# Mutating a nanobody against a VOC domain-containing protein

The nanobody in this study covered a mixed surface on its target, a VOC domain-containing protein. A short helix offered leucines and exposed backbone, while neighboring strands and loops supplied aromatic rings and acidic side chains.

Target sequence: MRFSHTIVYVERVQDSLAFWQRAFGVRPGFVHESGDYGELDTGTTKLAFASHRLAATLFDGSYRETDAARRPIGFEVSFVVDDVQAAYERAVASGAEAFAAPVEHPWGQTVAYVRDGDGTIVALGSEMEGMP

Starting nanobody: QVQLQESGGGLVQAGGSLRLSCAASGSIDRILTMGWYRQAPGKQREFVAISGDVRTDYAGSVKGRFTISRDNAKNTVYLQMNSLEPEDTAVYYCNVLALGGEYWGQGTQVTVSA

Modelled complex:
Amino acid sequence: MRFSHTIVYVERVQDSLAFWQRAFGVRPGFVHESGDYGELDTGTTKLAFASHRLAATLFDGSYRETDAARRPIGFEVSFVVDDVQAAYERAVASGAEAFAAPVEHPWGQTVAYVRDGDGTIVALGSEMEGMP
Amino acid sequence: QVQLQESGGGLVQAGGSLRLSCAASGSIDRILTMGWYRQAPGKQREFVAISGDVRTDYAGSVKGRFTISRDNAKNTVYLQMNSLEPEDTAVYYCNVLALGGEYWGQGTQVTVSA
């Protein structure tokens, strides 16, 4: 079994992709011509976005939609970055919500949190100490 | 590699019907949707119909006249086109959206004469 994708259901896929490129420097990968599905170029495991319209064709169940104006849904996506302070500042300057400012921990990791344009929690962390 | 085989196009008089089919074969990750798009001469390709596992959706211009259906056992999607009008003349393309990629057929010509 392999963890291949995380899919966040959003209102407008292209807006979510554009935000991620602007705020985090992550390029889009595959984007469907319909505009209902698109992936970020995040390596082996993909972070992707799908429209609520697409979700309605896939299953009958309802879900609580992400919304930047409301409490975040209880999950995060976490990224390792070279410079947490710079990444945090870029994200906030690009319209991400400051959720927790960068903190350098005694074990050597710096971590910050923002919310993306859809309200999803994004963690930005430095490489863990003890790793070359 | 994924192969899409379309069939069912042709020439029909206004008011007539056609049924398109598209069979997907090959090695492909999870299929999310199968659907149909069309491109008239000099125009951009436009959405026609889409089918997921539980529901379908249509462009407003074809709603009530066209019906999409799926046979998941055969990975085949169909488009029943009724009450055809000359403005439905186009090349019709099968589309498969899967995790990690999309796939297009070569297209089949549909011509509706007045």

Residues are numbered sequentially along each chain, not by an antibody scheme. All structures and effects described here are model predictions, untested by experiment.

At the start, the binder's CDR2 lay against the target helix around T57, and its CDR3 rested on target F30, H32 and Y37. Each mutant was built on the best design so far, called the template, and compared with it.

## T33L+G52A+E102D

Introducing T33L+G52A+E102D sharply decreased predicted affinity, and the model could not place the binder reliably. Binder T33 (CDR1) and G52 (CDR2) had only grazed the target helix, whereas E102 (CDR3) had packed against target F30 and H32 and hydrogen-bonded to H32 and the E33 backbone. Crowding at the helix or shorter reach from CDR3 might explain the loss, but no single mutation could be blamed.

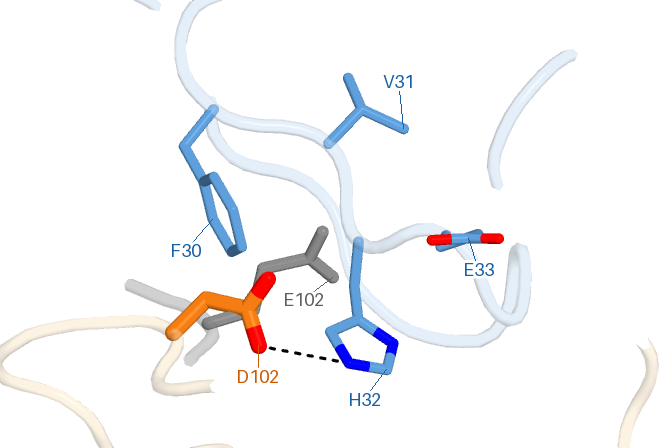
E102D near target F30, H32 and E33, with the old side chain gray, the new one orange and target residues blue. The close-ups each come from a single predicted structure, whose polar contacts are dashed; the text follows the consensus of the predictions, so the two can differ.

## G52I+D53E+L97I

With G52I+D53E+L97I, predicted affinity fell far below the template's, and no convincing complex emerged. Binder D53 had made a backbone hydrogen bond with target T57, and L97 in CDR3 had packed against target F30, H32 and Y37. The mutant added bulk beside the helix and moved the branch point of residue 97, so the causes could not be separated.

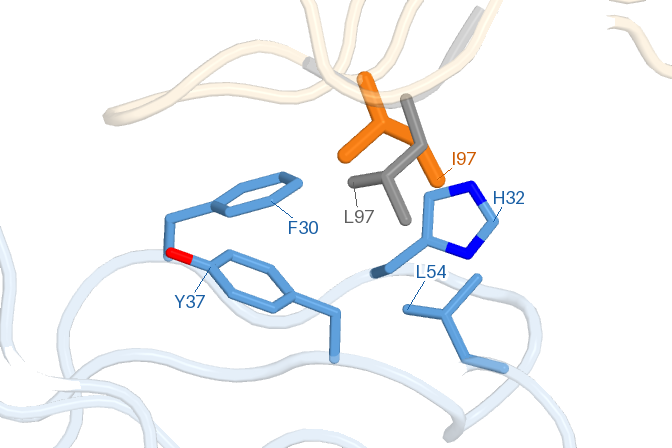
L97I beside target F30, H32, Y37 and L54.

## T33V

The T33V variant was predicted to bind about as well as the template and was not kept. Swapping threonine's hydroxyl for a methyl turned a glancing touch into packing against target L54. However, binder L32 lost its contact with target L58, which may have canceled the gain.

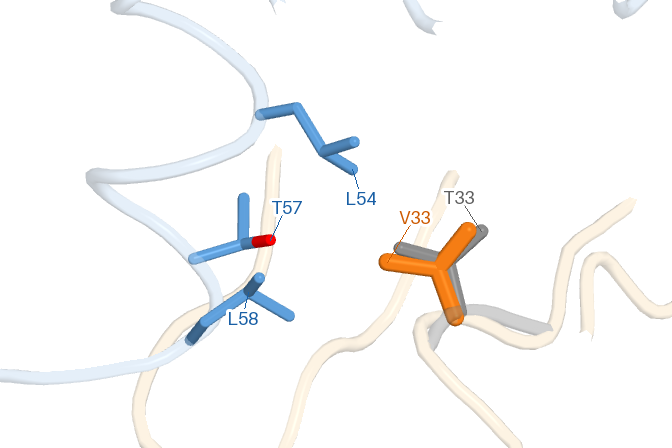
T33V next to target L54, T57 and L58.

## L32W

Introducing L32W greatly reduced predicted affinity. This CDR1 leucine had nestled against target Y37 and L58, and with tryptophan the binding mode became uncertain. The indole was probably too large for the space between them.

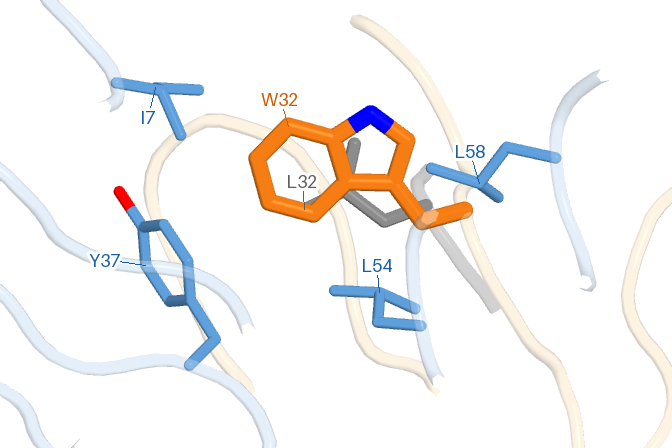
L32W among target I7, Y37, L54 and L58.

## D53P

After D53P, modelled affinity dropped steeply and the binder had no dependable position. Binder D53 had shared a backbone hydrogen bond with target T57. Proline lacks an amide hydrogen and restricts the backbone, either of which might have disturbed CDR2 in this particular template.

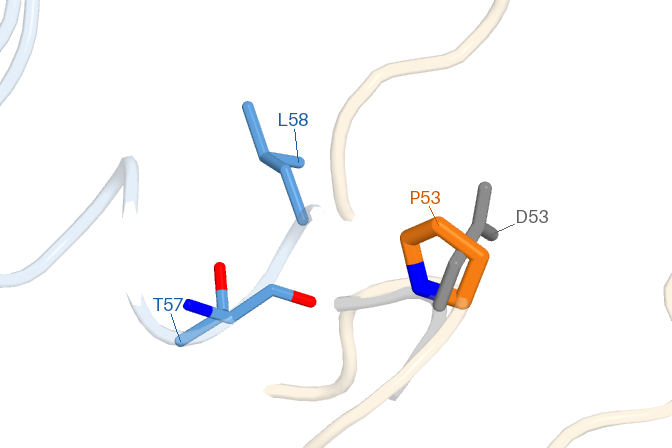
D53P beside target T57 and L58.

## I50Y

The I50Y variant was a stronger predicted binder and became the template. Isoleucine at this CDR2 position had scarcely reached target R53, but tyrosine packed against target T57 and hydrogen-bonded to D36. Binder R55 also gained a hydrogen bond to the target's F59 backbone. A long ring with a polar tip seemed well suited to a gap bordered by an acid.

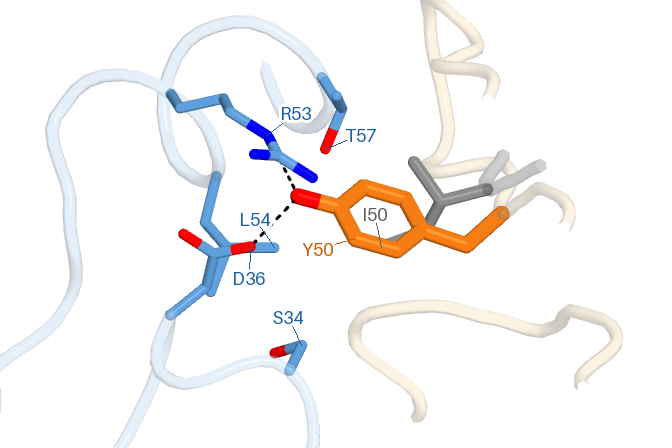
I50Y with target S34, D36, R53, L54 and T57.

## G52S

Introducing G52S caused a large drop in predicted affinity, leaving no reliable complex. The binder's glycine had only brushed target T57 and L58. Since even serine was disruptive, the loop may have needed glycine's small size or its unusual backbone angles.

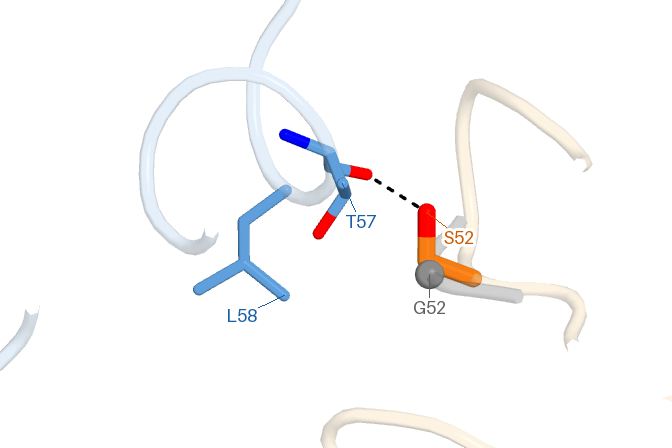
G52S near target T57 and L58.

## N95W

With N95W, computed affinity was greatly diminished, and the model failed to settle on an orientation. Binder N95, at the base of CDR3, had hydrogen-bonded to target H32. Tryptophan likely broke that pairing and crowded the histidine.

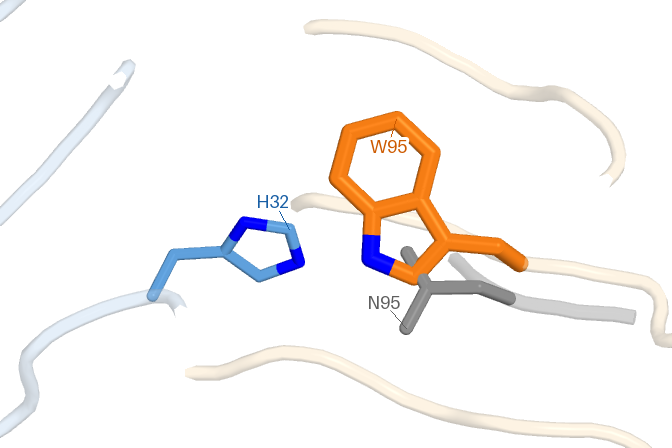
N95W beside target H32.

## L97Y

The L97Y variant was predicted to be a far weaker binder. Leucine had fitted against target F30, H32 and Y37, whereas tyrosine gave no trustworthy arrangement. This aromatic cluster may have had no room for a longer side chain ending in a hydroxyl.

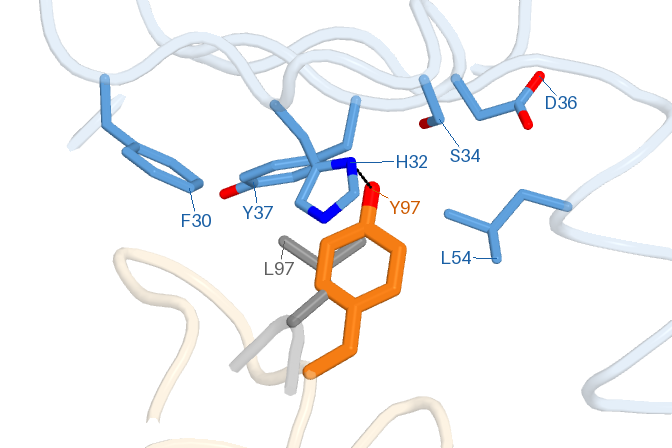
L97Y with target F30, H32, S34, D36, Y37 and L54.

## G100S

Introducing G100S decreased predicted affinity. The backbone of this CDR3 glycine had hydrogen-bonded to target E39, but serine made no lasting contact with the target. Glycine's flexibility probably let the loop turn its backbone toward the acid.

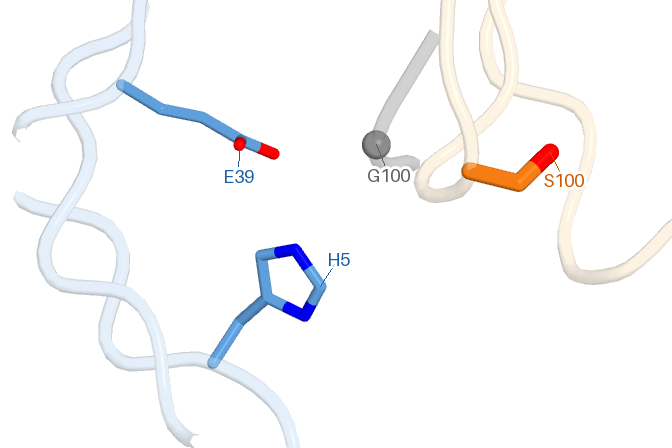
G100S near target H5 and E39.

## N95F

For N95F, modelled affinity fell well below the template's, with no credible complex. Phenylalanine's side chain could not replace the hydrogen bond from binder N95 to target H32. Together with the tryptophan result, this suggested a site for a small polar residue.

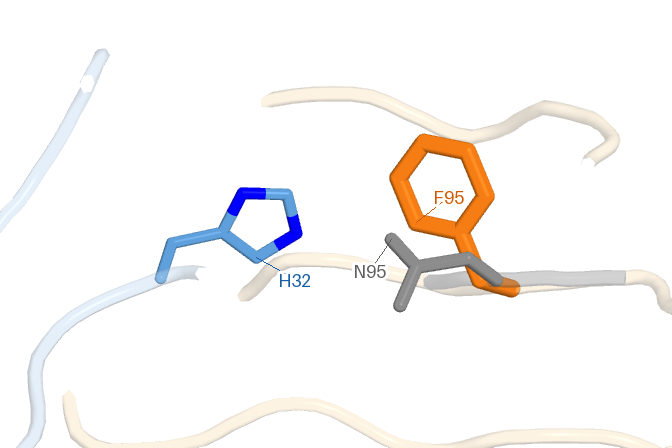
N95F beside target H32.

## T33Y

The T33Y variant was a weaker predicted binder, despite making new contacts. Threonine had only skimmed target L54 and T57, while tyrosine packed against target H32 and L54 and hydrogen-bonded to H32 and S34. Binder L32 also reached target L54, but binder R55 lost its hydrogen bond to the target's F59 backbone. The ring may have nudged the binder out of place, though the contacts did not fully explain the decline.

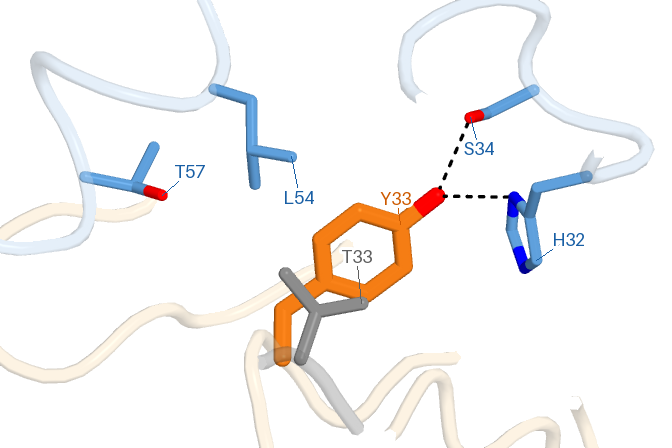
T33Y among target H32, S34, L54 and T57.

## T33R

Introducing T33R lowered predicted affinity drastically, and the binder's placement became uncertain. Where threonine had lightly touched target L54 and T57, arginine brought a long, charged side chain. It was probably hard to accommodate beside the leucine.

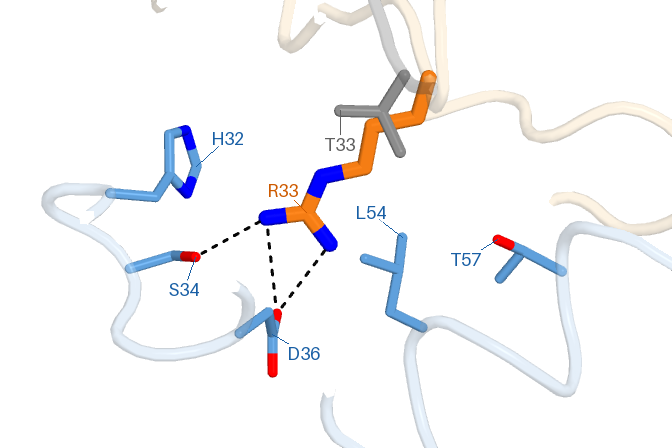
T33R with target H32, S34, D36, L54 and T57.

## L97F

With L97F, computed affinity diminished relative to the template. Phenylalanine kept leucine's contacts with target F30, H32 and Y37, but binder L32 lost its packing against target Y37. The ring seemed to fit better than tyrosine had, though at a neighbor's expense.

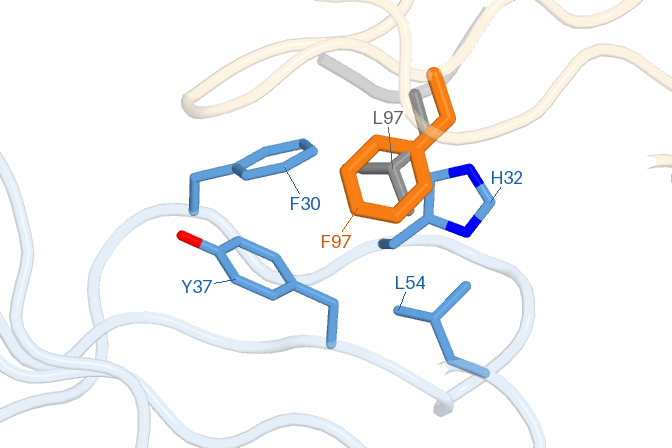
L97F against target F30, H32, Y37 and L54.

## G52N

The G52N variant was expected to bind much more weakly and could not be placed with confidence. Asparagine often tolerates glycine-like backbone angles, so its failure hinted that space was limiting beside target T57 and L58, which the binder's glycine had just grazed.

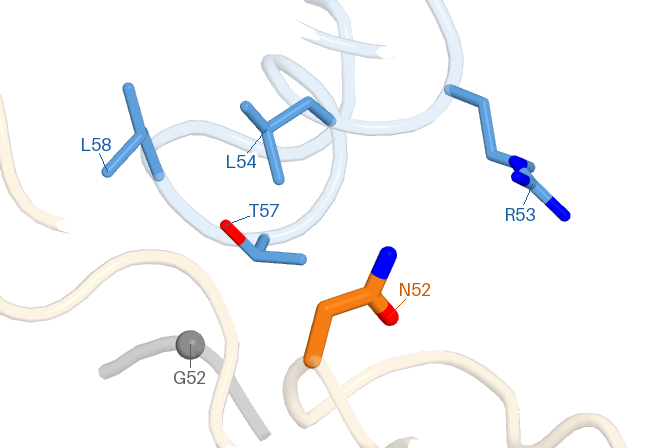
G52N near target R53, L54, T57 and L58.

## T33I

Introducing T33I increased predicted affinity, and this mutant, which also carried I50Y, became the template. Isoleucine packed against target L54, which threonine had hardly touched, and binder Y50 gained contact with target S34. A compact, branched hydrophobe apparently filled the space without the bulk of tyrosine or the charge of arginine.

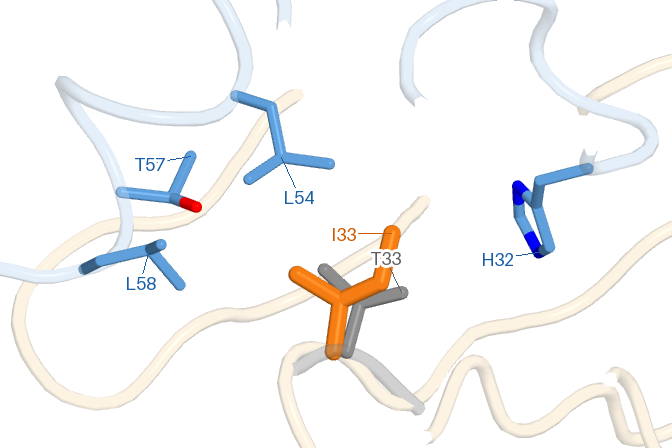
T33I with target H32, L54, T57 and L58.

## I33V+D53P+E102D

With I33V+D53P+E102D, predicted affinity improved, and all three mutations were carried forward. Binder V33 still packed against target L54, while P53 traded the backbone hydrogen bond with target T57 for packing against L58. Binder D102 stayed against target F30 and H32. It gave up a hydrogen bond to the target's E33 backbone but no longer held a negative charge close to that glutamate, plausibly easing repulsion.

Elsewhere, binder Y50 lost target S34 and gained L54, and the binder's own framework Y37 lost contact with target E33 and S34. No one mutation could be credited. D53P alone had been very damaging in the starting design, so its effect evidently depended on the surrounding sequence.

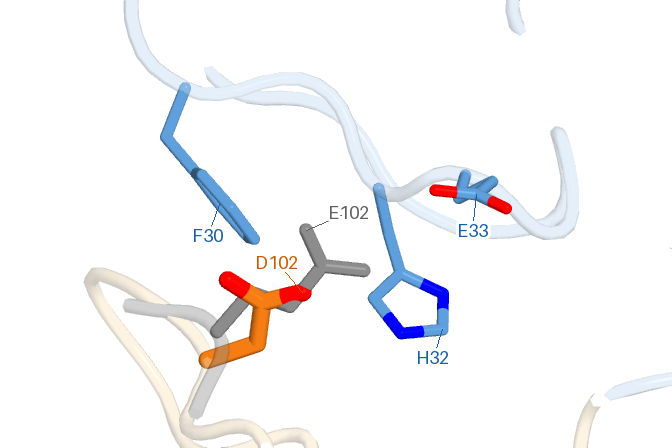
E102D near target F30, H32 and E33.

## L97V

The L97V variant was a much weaker predicted binder than the template. Valine still touched target H32 and Y37 but no longer reached F30, and binder Y50 lost its packing against target T57. New contacts from binder Y37 to target H32 and S34 did not compensate. With the rings apparently too large and valine too short, leucine looked like the best fit tried.

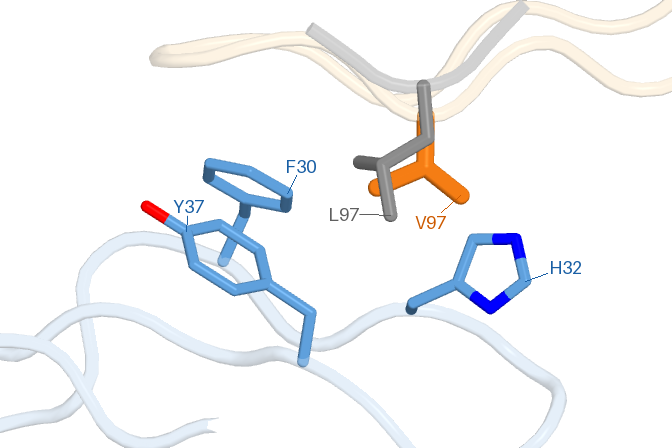
L97V beside target F30, H32 and Y37.

## What this target wants

The best design carried T33V+I50Y+D53P+E102D relative to the start. It was predicted to bind far more strongly, with a confidently modelled interface.

Final nanobody: QVQLQESGGGLVQAGGSLRLSCAASGSIDRILVMGWYRQAPGKQREFVAYSGPVRTDYAGSVKGRFTISRDNAKNTVYLQMNSLEPEDTAVYYCNVLALGGDYWGQGTQVTVSA

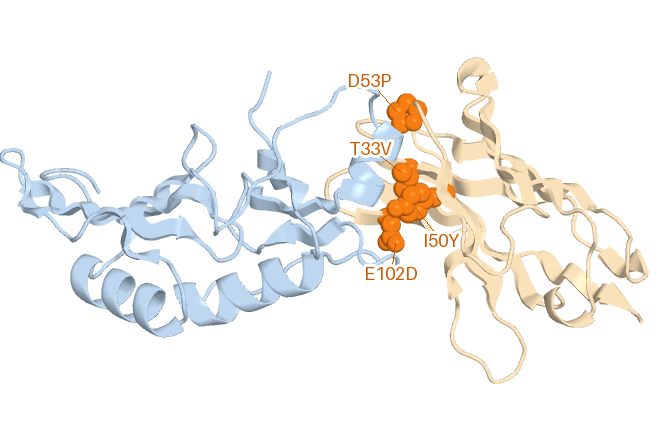
The final complex, with the target pale blue, the binder pale orange and side chains that differ from the start as orange spheres.

Along the target helix, the predictions favored modest hydrophobes: binder L32 against target Y37 and L58, and valine or isoleucine at binder position 33 against target L54. Binder Y50 supplied a ring for the helix and a hydroxyl for target D36. Binder V54 and R55 held target T57 through backbone hydrogen bonds, while salt bridges joined binder R55, D57 and R45 to target D60, R53 and E33, respectively, although these binder residues were never varied.

At the target's aromatic cluster, the predictions favored leucine at binder position 97 and a small polar partner for target H32, supplied by binder N95. Glycine was preferred at binder positions 52 and 100. Binder P53 and D102 helped only as part of a combination, with neither shown to be beneficial alone.

The changes to avoid were side chains in place of those glycines, large rings at binder positions 32, 33, 95 and 97, arginine at 33, and a shorter residue at 97. In these models, matching the available space appeared to matter more than adding contacts.